Binding a DUF1902 protein with a nanobody

An aspartate on a helix of the target, a DUF1902 domain-containing protein from Gammaproteobacteria, lay where a run of acidic side chains met a hydrophobic patch. The starting nanobody placed its CDR2 loop over it. All structures and binding effects described here were computed, and none was measured.

Target sequence: MQIPTEVASSVGQPRLASVSEPRHRALTVQLTLEPQRPRSRKPHQARTVIEAHCLKPFEMEQQNNGDYHIEVPATSDEQLDEMMDDLIDETHRIASDKACWVETLITDPATGQAWD

Starting nanobody: QVQLQESGGGLVQAGGSLRLSCAASGRELILYAMGWFRQAPGKEREFVAAISHFGARTKYVDSVKGRFTISRDNSKNTVYLEMNSLKPEDTAVYYCGATETFGKSVEDPDAYEYWGQGTQVTVSS

Backbone model:
Amino acid sequence: MQIPTEVASSVGQPRLASVSEPRHRALTVQLTLEPQRPRSRKPHQARTVIEAHCLKPFEMEQQNNGDYHIEVPATSDEQLDEMMDDLIDETHRIASDKACWVETLITDPATGQAWD
Amino acid sequence: QVQLQESGGGLVQAGGSLRLSCAASGRELILYAMGWFRQAPGKEREFVAAISHFGARTKYVDSVKGRFTISRDNSKNTVYLEMNSLKPEDTAVYYCGATETFGKSVEDPDAYEYWGQGTQVTVSS
Repeated sequence: MQIPTEVASSVGQPRLASVSEPRHRALTVQLTLEPQRPRSRKPHQARTVIEAHCLKPFEMEQQNNGDYHIEVPATSDEQLDEMMDDLIDETHRIASDKACWVETLITDPATGQAWD
Repeated sequence: QVQLQESGGGLVQAGGSLRLSCAASGRELILYAMGWFRQAPGKEREFVAAISHFGARTKYVDSVKGRFTISRDNSKNTVYLEMNSLKPEDTAVYYCGATETFGKSVEDPDAYEYWGQGTQVTVSS
């Protein structure tokens, strides 16, 4: 019995890798921003950029206490770990660009897993 | 499930500059690490550059370091490749690809699940 389908990639087209359907993870993000200089308004600017660049893509909702809830689609725990570590590193880069310090804590309240 | 479309290619003299764009639709690009690859006639597809989900990490093939810059704007669902100091050796069809992780395999075209149709870059002497 012949299986006739071969991935047709010999002419300039790379082979496709399979992709699992993502599952959404409900996560909490806590951002603590401090200016490097007193009386600076730069933490507000840094927060606005972080929200737009890092959080709003995940259907962000800010809570009354100032924390954020986000819905992160991920296809595996490895992908989620890498995305959250990269998110945290990017918040550090944004804060540094605005002359701020940032502490970013991400938690999964369902499991207690955390990234910092 | 994500569709990728490259643009910005063309003919340029050596030493010139081009900026390629890769626009995504169907899903948010932030789900993916992104790569640029290129293929010259008679050659295999070659890794050029990659960028992590939020852009905190980048990687380049040695031959383009200092000349090419990869970037992304997740709010526009787009990845860019700024190419400066172009050489005839950069002549190729350029493809953007999407993969789940920025890990060790980001240079491997077989790790990429989605590809654009490509855009031609031609550098004349």

Numbering runs sequentially along each chain, not by an antibody scheme. That aspartate, target Asp86, hydrogen bonded with binder Ser52 and the Phe54 backbone, and formed a salt bridge with binder Arg57. All replacements below were in the binder, each variant being built on the baseline, meaning the best design up to that point.

Glu113 to Asp, in CDR3, left predicted binding about the same. The glutamate had rested against target Ala17 and Val19, whereas the shorter aspartate made no lasting contact, suggesting that those contacts contributed little. The starting design remained the baseline.

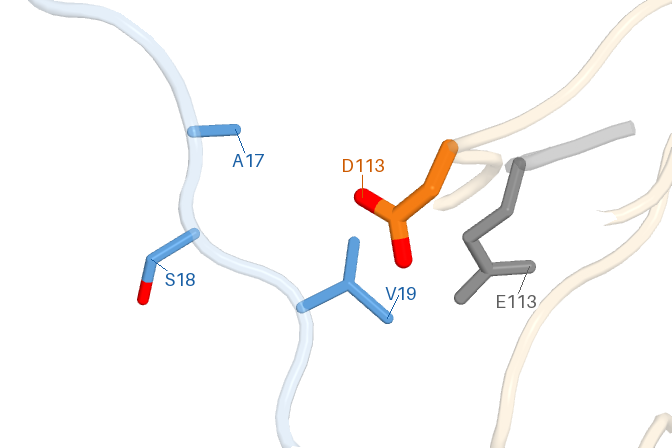
Glu113 to Asp near target Ala17, Ser18 and Val19, with the old side chain gray, the new one orange and target residues blue. Each close-up shows one of several predicted models, with close polar atoms joined by dashes; the text counts only contacts that most of the models share.

Glu100 to Tyr, also in CDR3, was predicted to diminish binding. A hydrogen bond to target Thr75 gave way to packing against Val19, Thr75 and Gln79. The ring apparently did not make up for the polar interaction, and glutamate stayed.

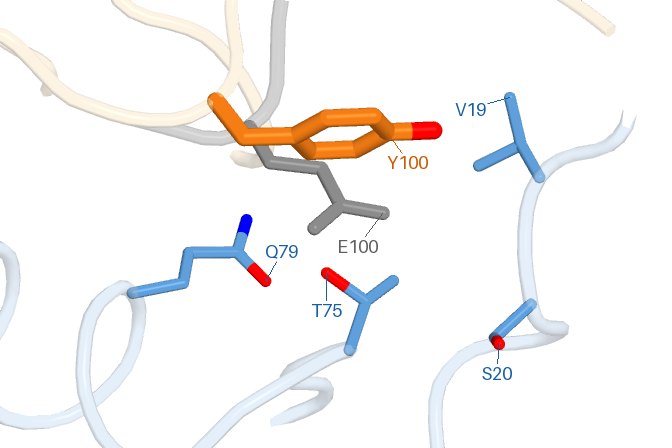
Glu100 to Tyr beside target Val19, Ser20, Thr75 and Gln79.

Phe54 to Tyr in CDR2, together with Glu100 to Tyr, came out behind in the prediction. Tyr54 kept the phenylalanine's packing against target Cys54, Phe58, Asp86, Leu87 and Glu90 and hydrogen bonded to the Cys54 backbone, but its backbone bond to target His53 disappeared and the binder shifted. Tyr100 again lacked the bond to target Thr75. Since that replacement had been unfavorable alone, the hydroxyl at 54 could not be singled out.

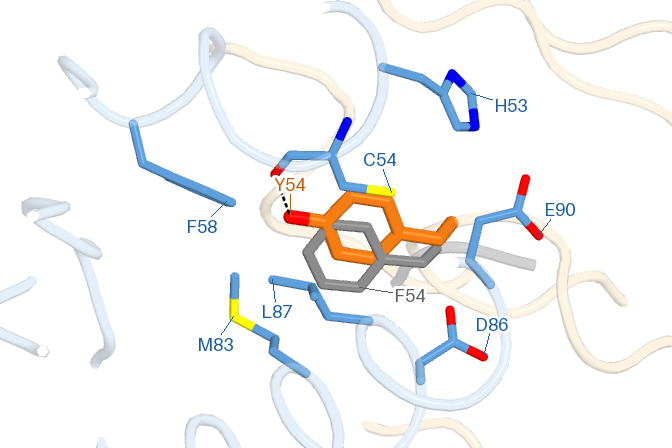
Phe54 to Tyr among target His53, Cys54, Phe58, Asp86, Leu87 and Glu90.

With Ile30 to Tyr in CDR1 and Ala56 to His in CDR2, the modelled interface deteriorated sharply. Tyr30 reached target Pro57 as well as the original partner, Phe58. Ala56 had fitted against target Asp89 and Glu90, while histidine touched only Asp89. A ring may be too bulky so near the helix, though either replacement could have been responsible.

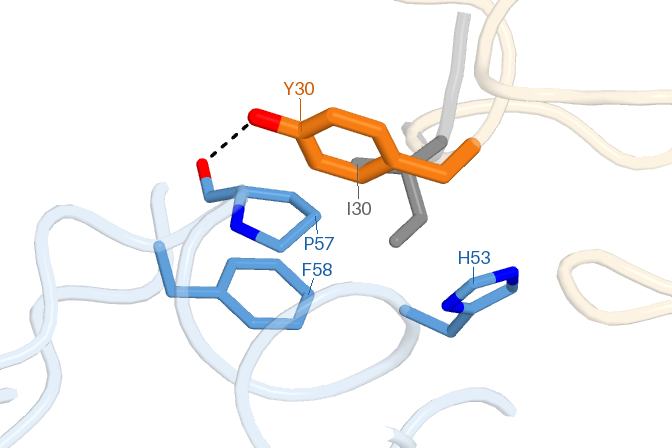
Ile30 to Tyr near target His53, Pro57 and Phe58.

Thr101 to Ala with Gly103 to His, both in CDR3, came out about level in the prediction and was not kept. Alanine gave up most of threonine's contact with target Glu82, which position 103 only grazed before and after. Elsewhere, the binder's Ala56 backbone gained a hydrogen bond to target Glu90. This edge of the interface seemed tolerant, unless opposing effects cancelled.

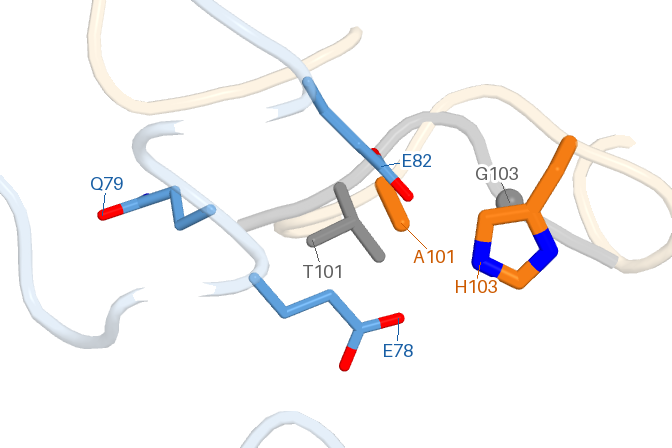
Thr101 to Ala and Gly103 to His beside target Glu78, Gln79 and Glu82.

Glu28 to Pro in CDR1 and His53 to Trp in CDR2 were together predicted to boost binding. The histidine had packed only against target Met83. Tryptophan spanned Glu82, Met83 and Asp86, and its backbone hydrogen bonded to Asp86. The binder shifted, and its Thr101 lost contact with target Glu82. The broad indole plausibly covered the methionine and the carbon stems of the acids better, but Pro28, although it made no stable contact either, may have helped by stiffening its loop. Both replacements entered the baseline.

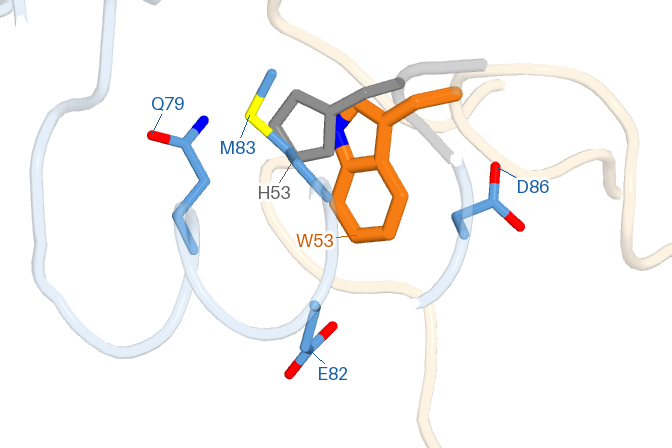
His53 to Trp against target Gln79, Glu82, Met83 and Asp86.

Ser52 to Asn plus Ala56 to Phe, both in CDR2, fell far behind this baseline in the prediction. No reliable binding arrangement emerged, so the new contacts were unknown. Serine had hydrogen bonded to target Asp86 and alanine had sat against Asp89 and Glu90, so enlarging both may have crowded the loop off the helix.

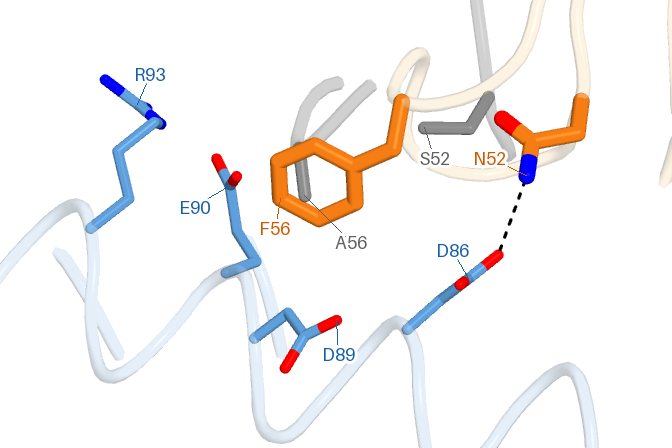
Ala56 to Phe and Ser52 to Asn with target Asp86, Asp89, Glu90 and Arg93.

The modelled interface deteriorated with Phe54 to Ile and Arg57 to Lys. Isoleucine touched the same target residues as phenylalanine, and lysine preserved the salt bridges to target Asp86 and Asp89. Binder Gly55 and Asn74 gained contacts, while the binder's Phe102 backbone lost its bond to target Glu82. Such similar contacts did not clearly explain the result, though a branched side chain may fill the patch less well than a flat ring.

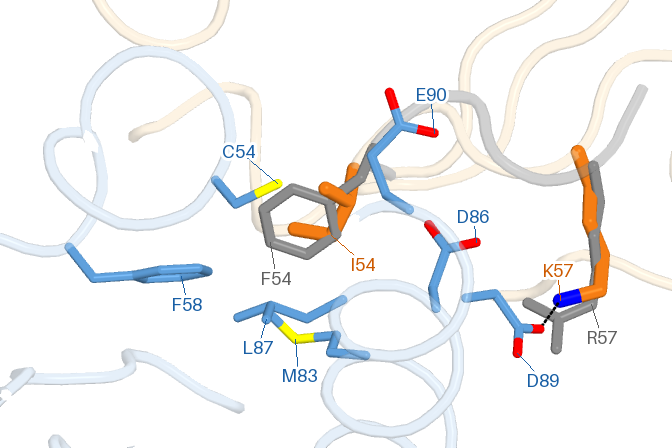
Phe54 to Ile and Arg57 to Lys among target Cys54, Phe58, Asp86, Leu87, Asp89 and Glu90.

Ile30 to Phe combined with Ala56 to His was predicted to diminish binding greatly. Phe30 extended from target Phe58 to Pro57 and Pro73, His56 retained contact with target Asp89 and Glu90, and binder Glu100 lost its bond to target Thr75. Touching more residues evidently did not mean fitting better. As before, histidine at 56 came with an aromatic at 30, so their effects could not be separated.

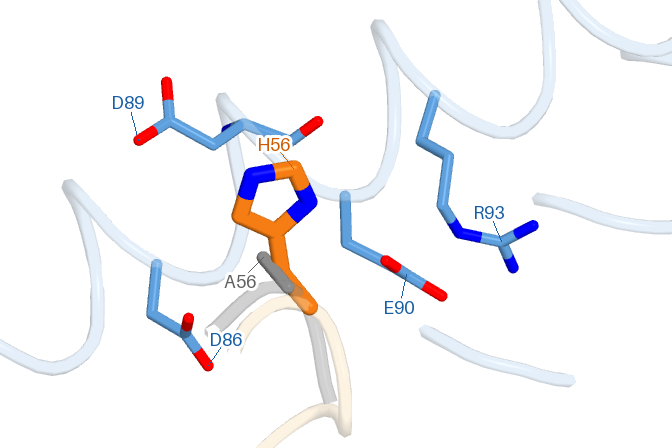
Ala56 to His beside target Asp86, Asp89, Glu90 and Arg93.

Arg57 to Tyr, on its own, came out behind in the prediction. Tyrosine leaned on target Asp89 and hydrogen bonded to it, but the salt bridges to Asp86 and Asp89 were gone. CDR3 also lost hydrogen bonds to target Thr75 and Glu82, although binder Phe54 and Ala56 gained contacts. A neutral ring was probably a poor substitute for a positive charge on this acidic surface.

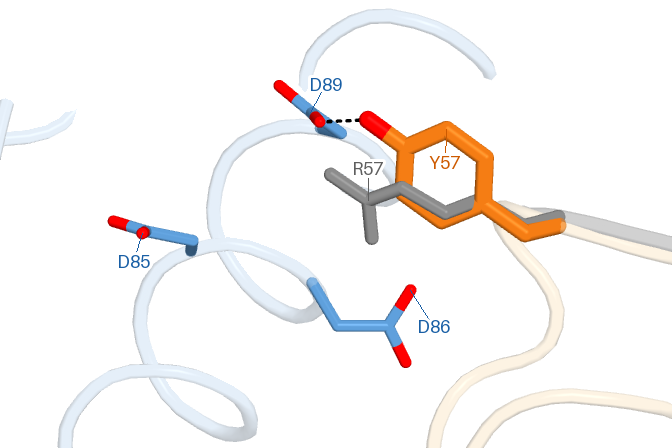
Arg57 to Tyr facing target Asp85, Asp86 and Asp89.

After Leu31 to Met in CDR1 and Phe54 to Tyr, the modelled interface deteriorated severely. Methionine kept leucine's contacts with target Pro73 and Gln79 and also reached Pro22. Tyrosine kept the ring's packing partners and added a backbone bond to target His53. The binder moved, and its Phe102 lost the bond to target Glu82. The contacts gave little reason for so large a drop, though burying a hydroxyl or ordering a flexible methionine could each carry a cost.

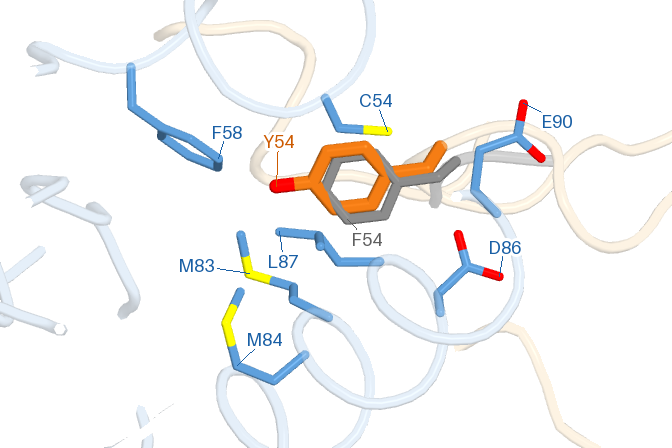
Phe54 to Tyr among target Cys54, Phe58, Met83, Asp86, Leu87 and Glu90.

Phe54 to Lys with Glu113 to Trp came out far behind in the prediction, and the variant could not be placed on the target with confidence. Glu113 had no persistent contact in this baseline, whereas Phe54 lay against target Cys54, Phe58 and Leu87. Putting a charge among those nonpolar groups was a likely problem, but the pairing left that unproven.

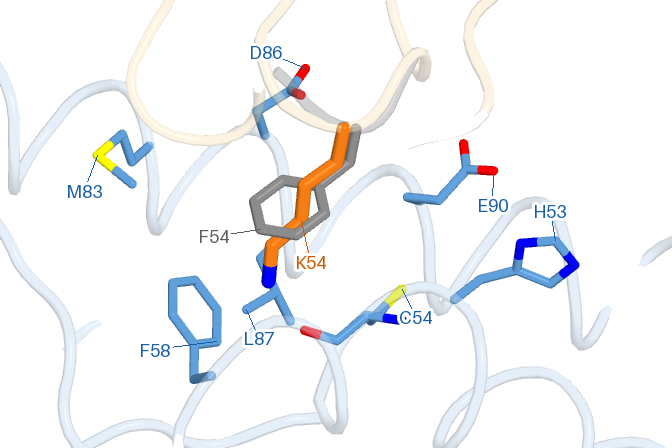
Phe54 to Lys, overlaid on the baseline pose, with target Cys54, Phe58, Met83, Asp86 and Leu87.

Ser52 to Thr and Ala56 to Lys were predicted to diminish binding steeply. Again there was no trustworthy arrangement to inspect. Lysine might seem a natural partner for target Asp89 and Glu90, but the space that alanine occupied may have been too shallow for it. Threonine's extra methyl could also have disturbed the hydrogen bond to target Asp86.

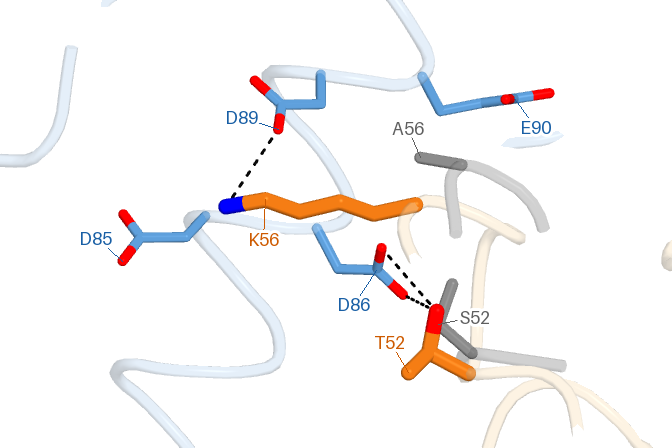
Ala56 to Lys and Ser52 to Thr with target Asp85, Asp86, Asp89 and Glu90.

With Trp53 to Leu alone, the modelled interface deteriorated. Leucine touched only target Met83, as the original histidine had, giving up the packing against Glu82 and Asp86 and the backbone bond to Asp86. New contacts from binder Ile30, Phe54 and Asn74 did not compensate. This suggested that tryptophan's breadth mattered beyond simple hydrophobicity, and it was retained.

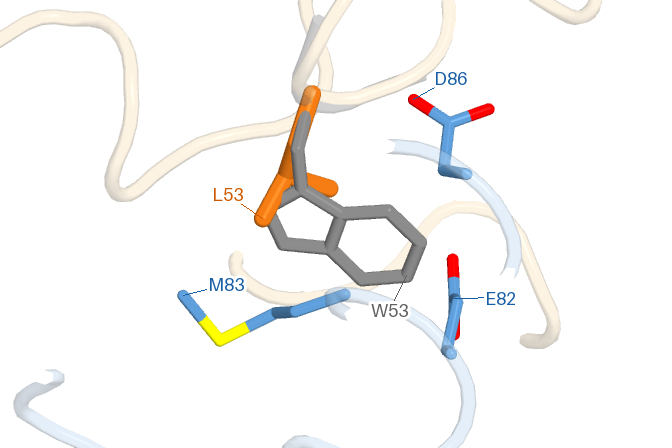
Trp53 to Leu against target Glu82, Met83 and Asp86.

Ala33 to Pro, in CDR1, came out ahead in the prediction. Neither residue made a sustained contact with the target, but the binder settled differently. Its Ile30 reached target Pro57, and its framework Asn74 formed hydrogen bonds with target His53. In exchange, binder Leu31, Glu100 and Phe102 lost their bonds to target Gln79, Thr75 and Glu82, respectively. Proline restricts the backbone, so the benefit was presumably indirect, through loop shape. This variant became the baseline.

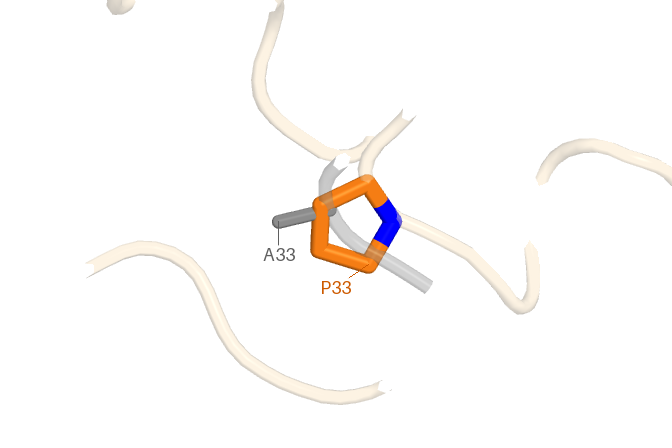
Ala33 to Pro, with no target residue near enough to be drawn.

Ala56 to Asp with Glu100 to Thr was predicted to diminish binding by a wide margin. Asp56 brought a negative charge close to target Asp86, Asp89 and Glu90, where alanine had packed without one. Thr100 only brushed target Gln79, to which the Glu100 backbone had been bonded, and binder Asn74 lost its hold on target His53. Repulsion was the most natural reading, although Asp56 was not tested alone.

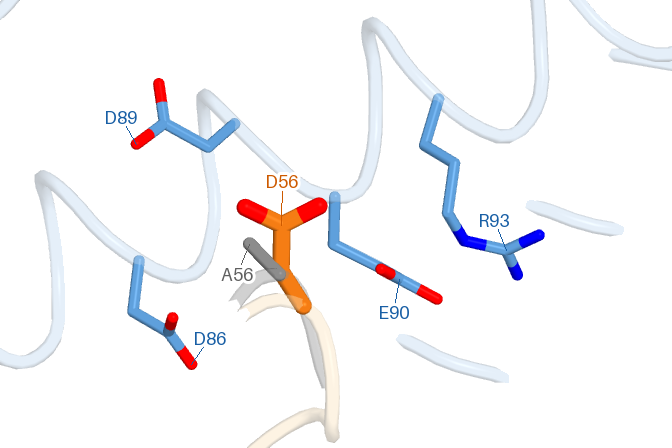
Ala56 to Asp beside target Asp86, Asp89, Glu90 and Arg93.

Phe54 to Arg put the design far behind in the prediction, with no dependable binding arrangement. The phenyl ring had nestled among target Cys54, Phe58, Met83 and Leu87, flanked by Asp86 and Glu90. This single replacement suggested that the spot favored a nonpolar occupant despite the acids at its rim.

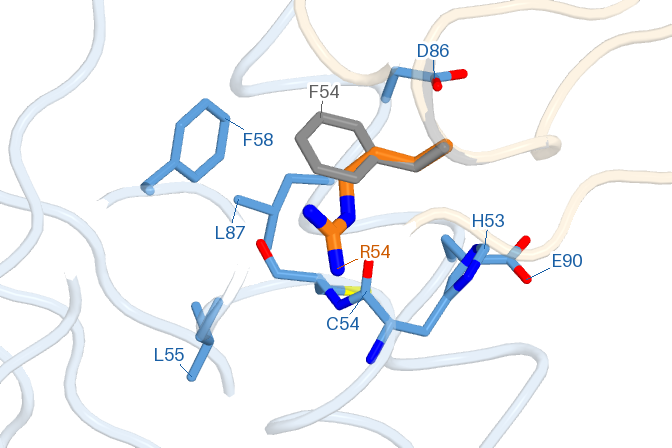
Phe54 to Arg, overlaid on the baseline pose, with target His53, Cys54, Phe58, Asp86, Leu87 and Glu90.

Phe54 to Leu with Arg57 to Lys made the modelled interface deteriorate. Lysine again kept the salt bridges. The smaller leucine still touched target Phe58 and Leu87 but no longer reached Cys54 or Met83, and both it and binder Asn74 lost hydrogen bonds to target His53. Incomplete filling of the patch was plausible, though lysine may have contributed.

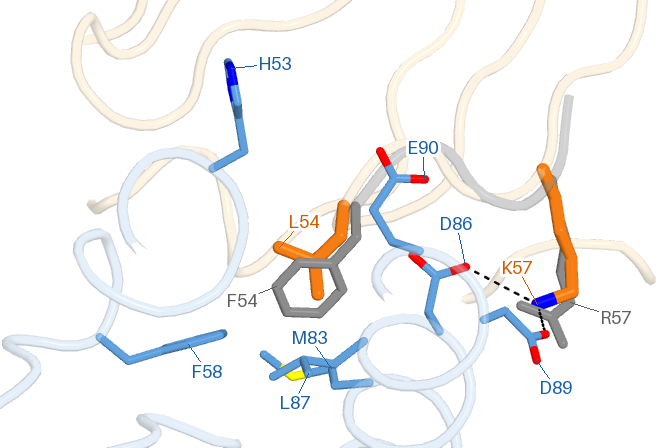
Phe54 to Leu and Arg57 to Lys among target Phe58, Met83, Asp86, Leu87, Asp89 and Glu90.

The best design overall carried Glu28 to Pro, Ala33 to Pro and His53 to Trp. It came out far ahead of the start in the prediction, with a confidently modelled interface.

Final nanobody: QVQLQESGGGLVQAGGSLRLSCAASGRPLILYPMGWFRQAPGKEREFVAAISWFGARTKYVDSVKGRFTISRDNSKNTVYLEMNSLKPEDTAVYYCGATETFGKSVEDPDAYEYWGQGTQVTVSS

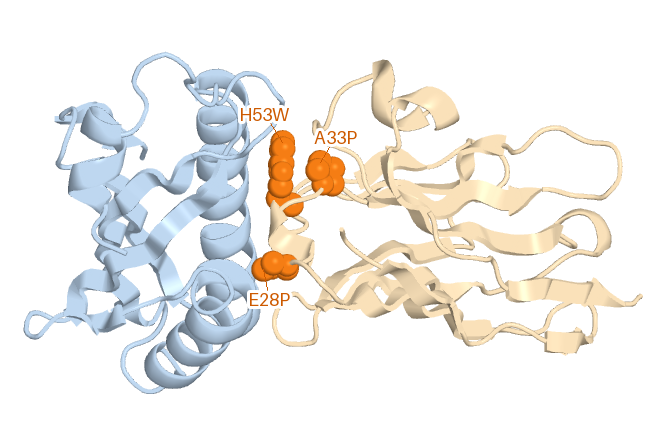
The final complex, with the target pale blue, the binder pale orange and side chains that differ from the start as orange spheres.

The predictions favored a binder whose CDR2 fitted closely around target Asp86. That meant a broad aromatic at binder position 53 to cover target Glu82 and Met83, phenylalanine at 54 for the hydrophobic patch, and arginine at 57 to pair with target Asp86 and Asp89. Small residues, a hydrogen-bonding serine at 52 and alanine at 56, also appeared preferable, though they were only ever replaced alongside another residue. Binder Ile30, Leu31, Asn74, Ser75 and Glu100 supplied the surrounding contacts, and proline at 33 helped without a contact of its own.

The things to avoid, according to the same predictions, were a charge at 54, a smaller side chain at 53, loss of the positive charge at 57 and tyrosine at 100. Less certainly, they also argued against bulk or charge at 56 and aromatic rings at 30, even where these added contacts.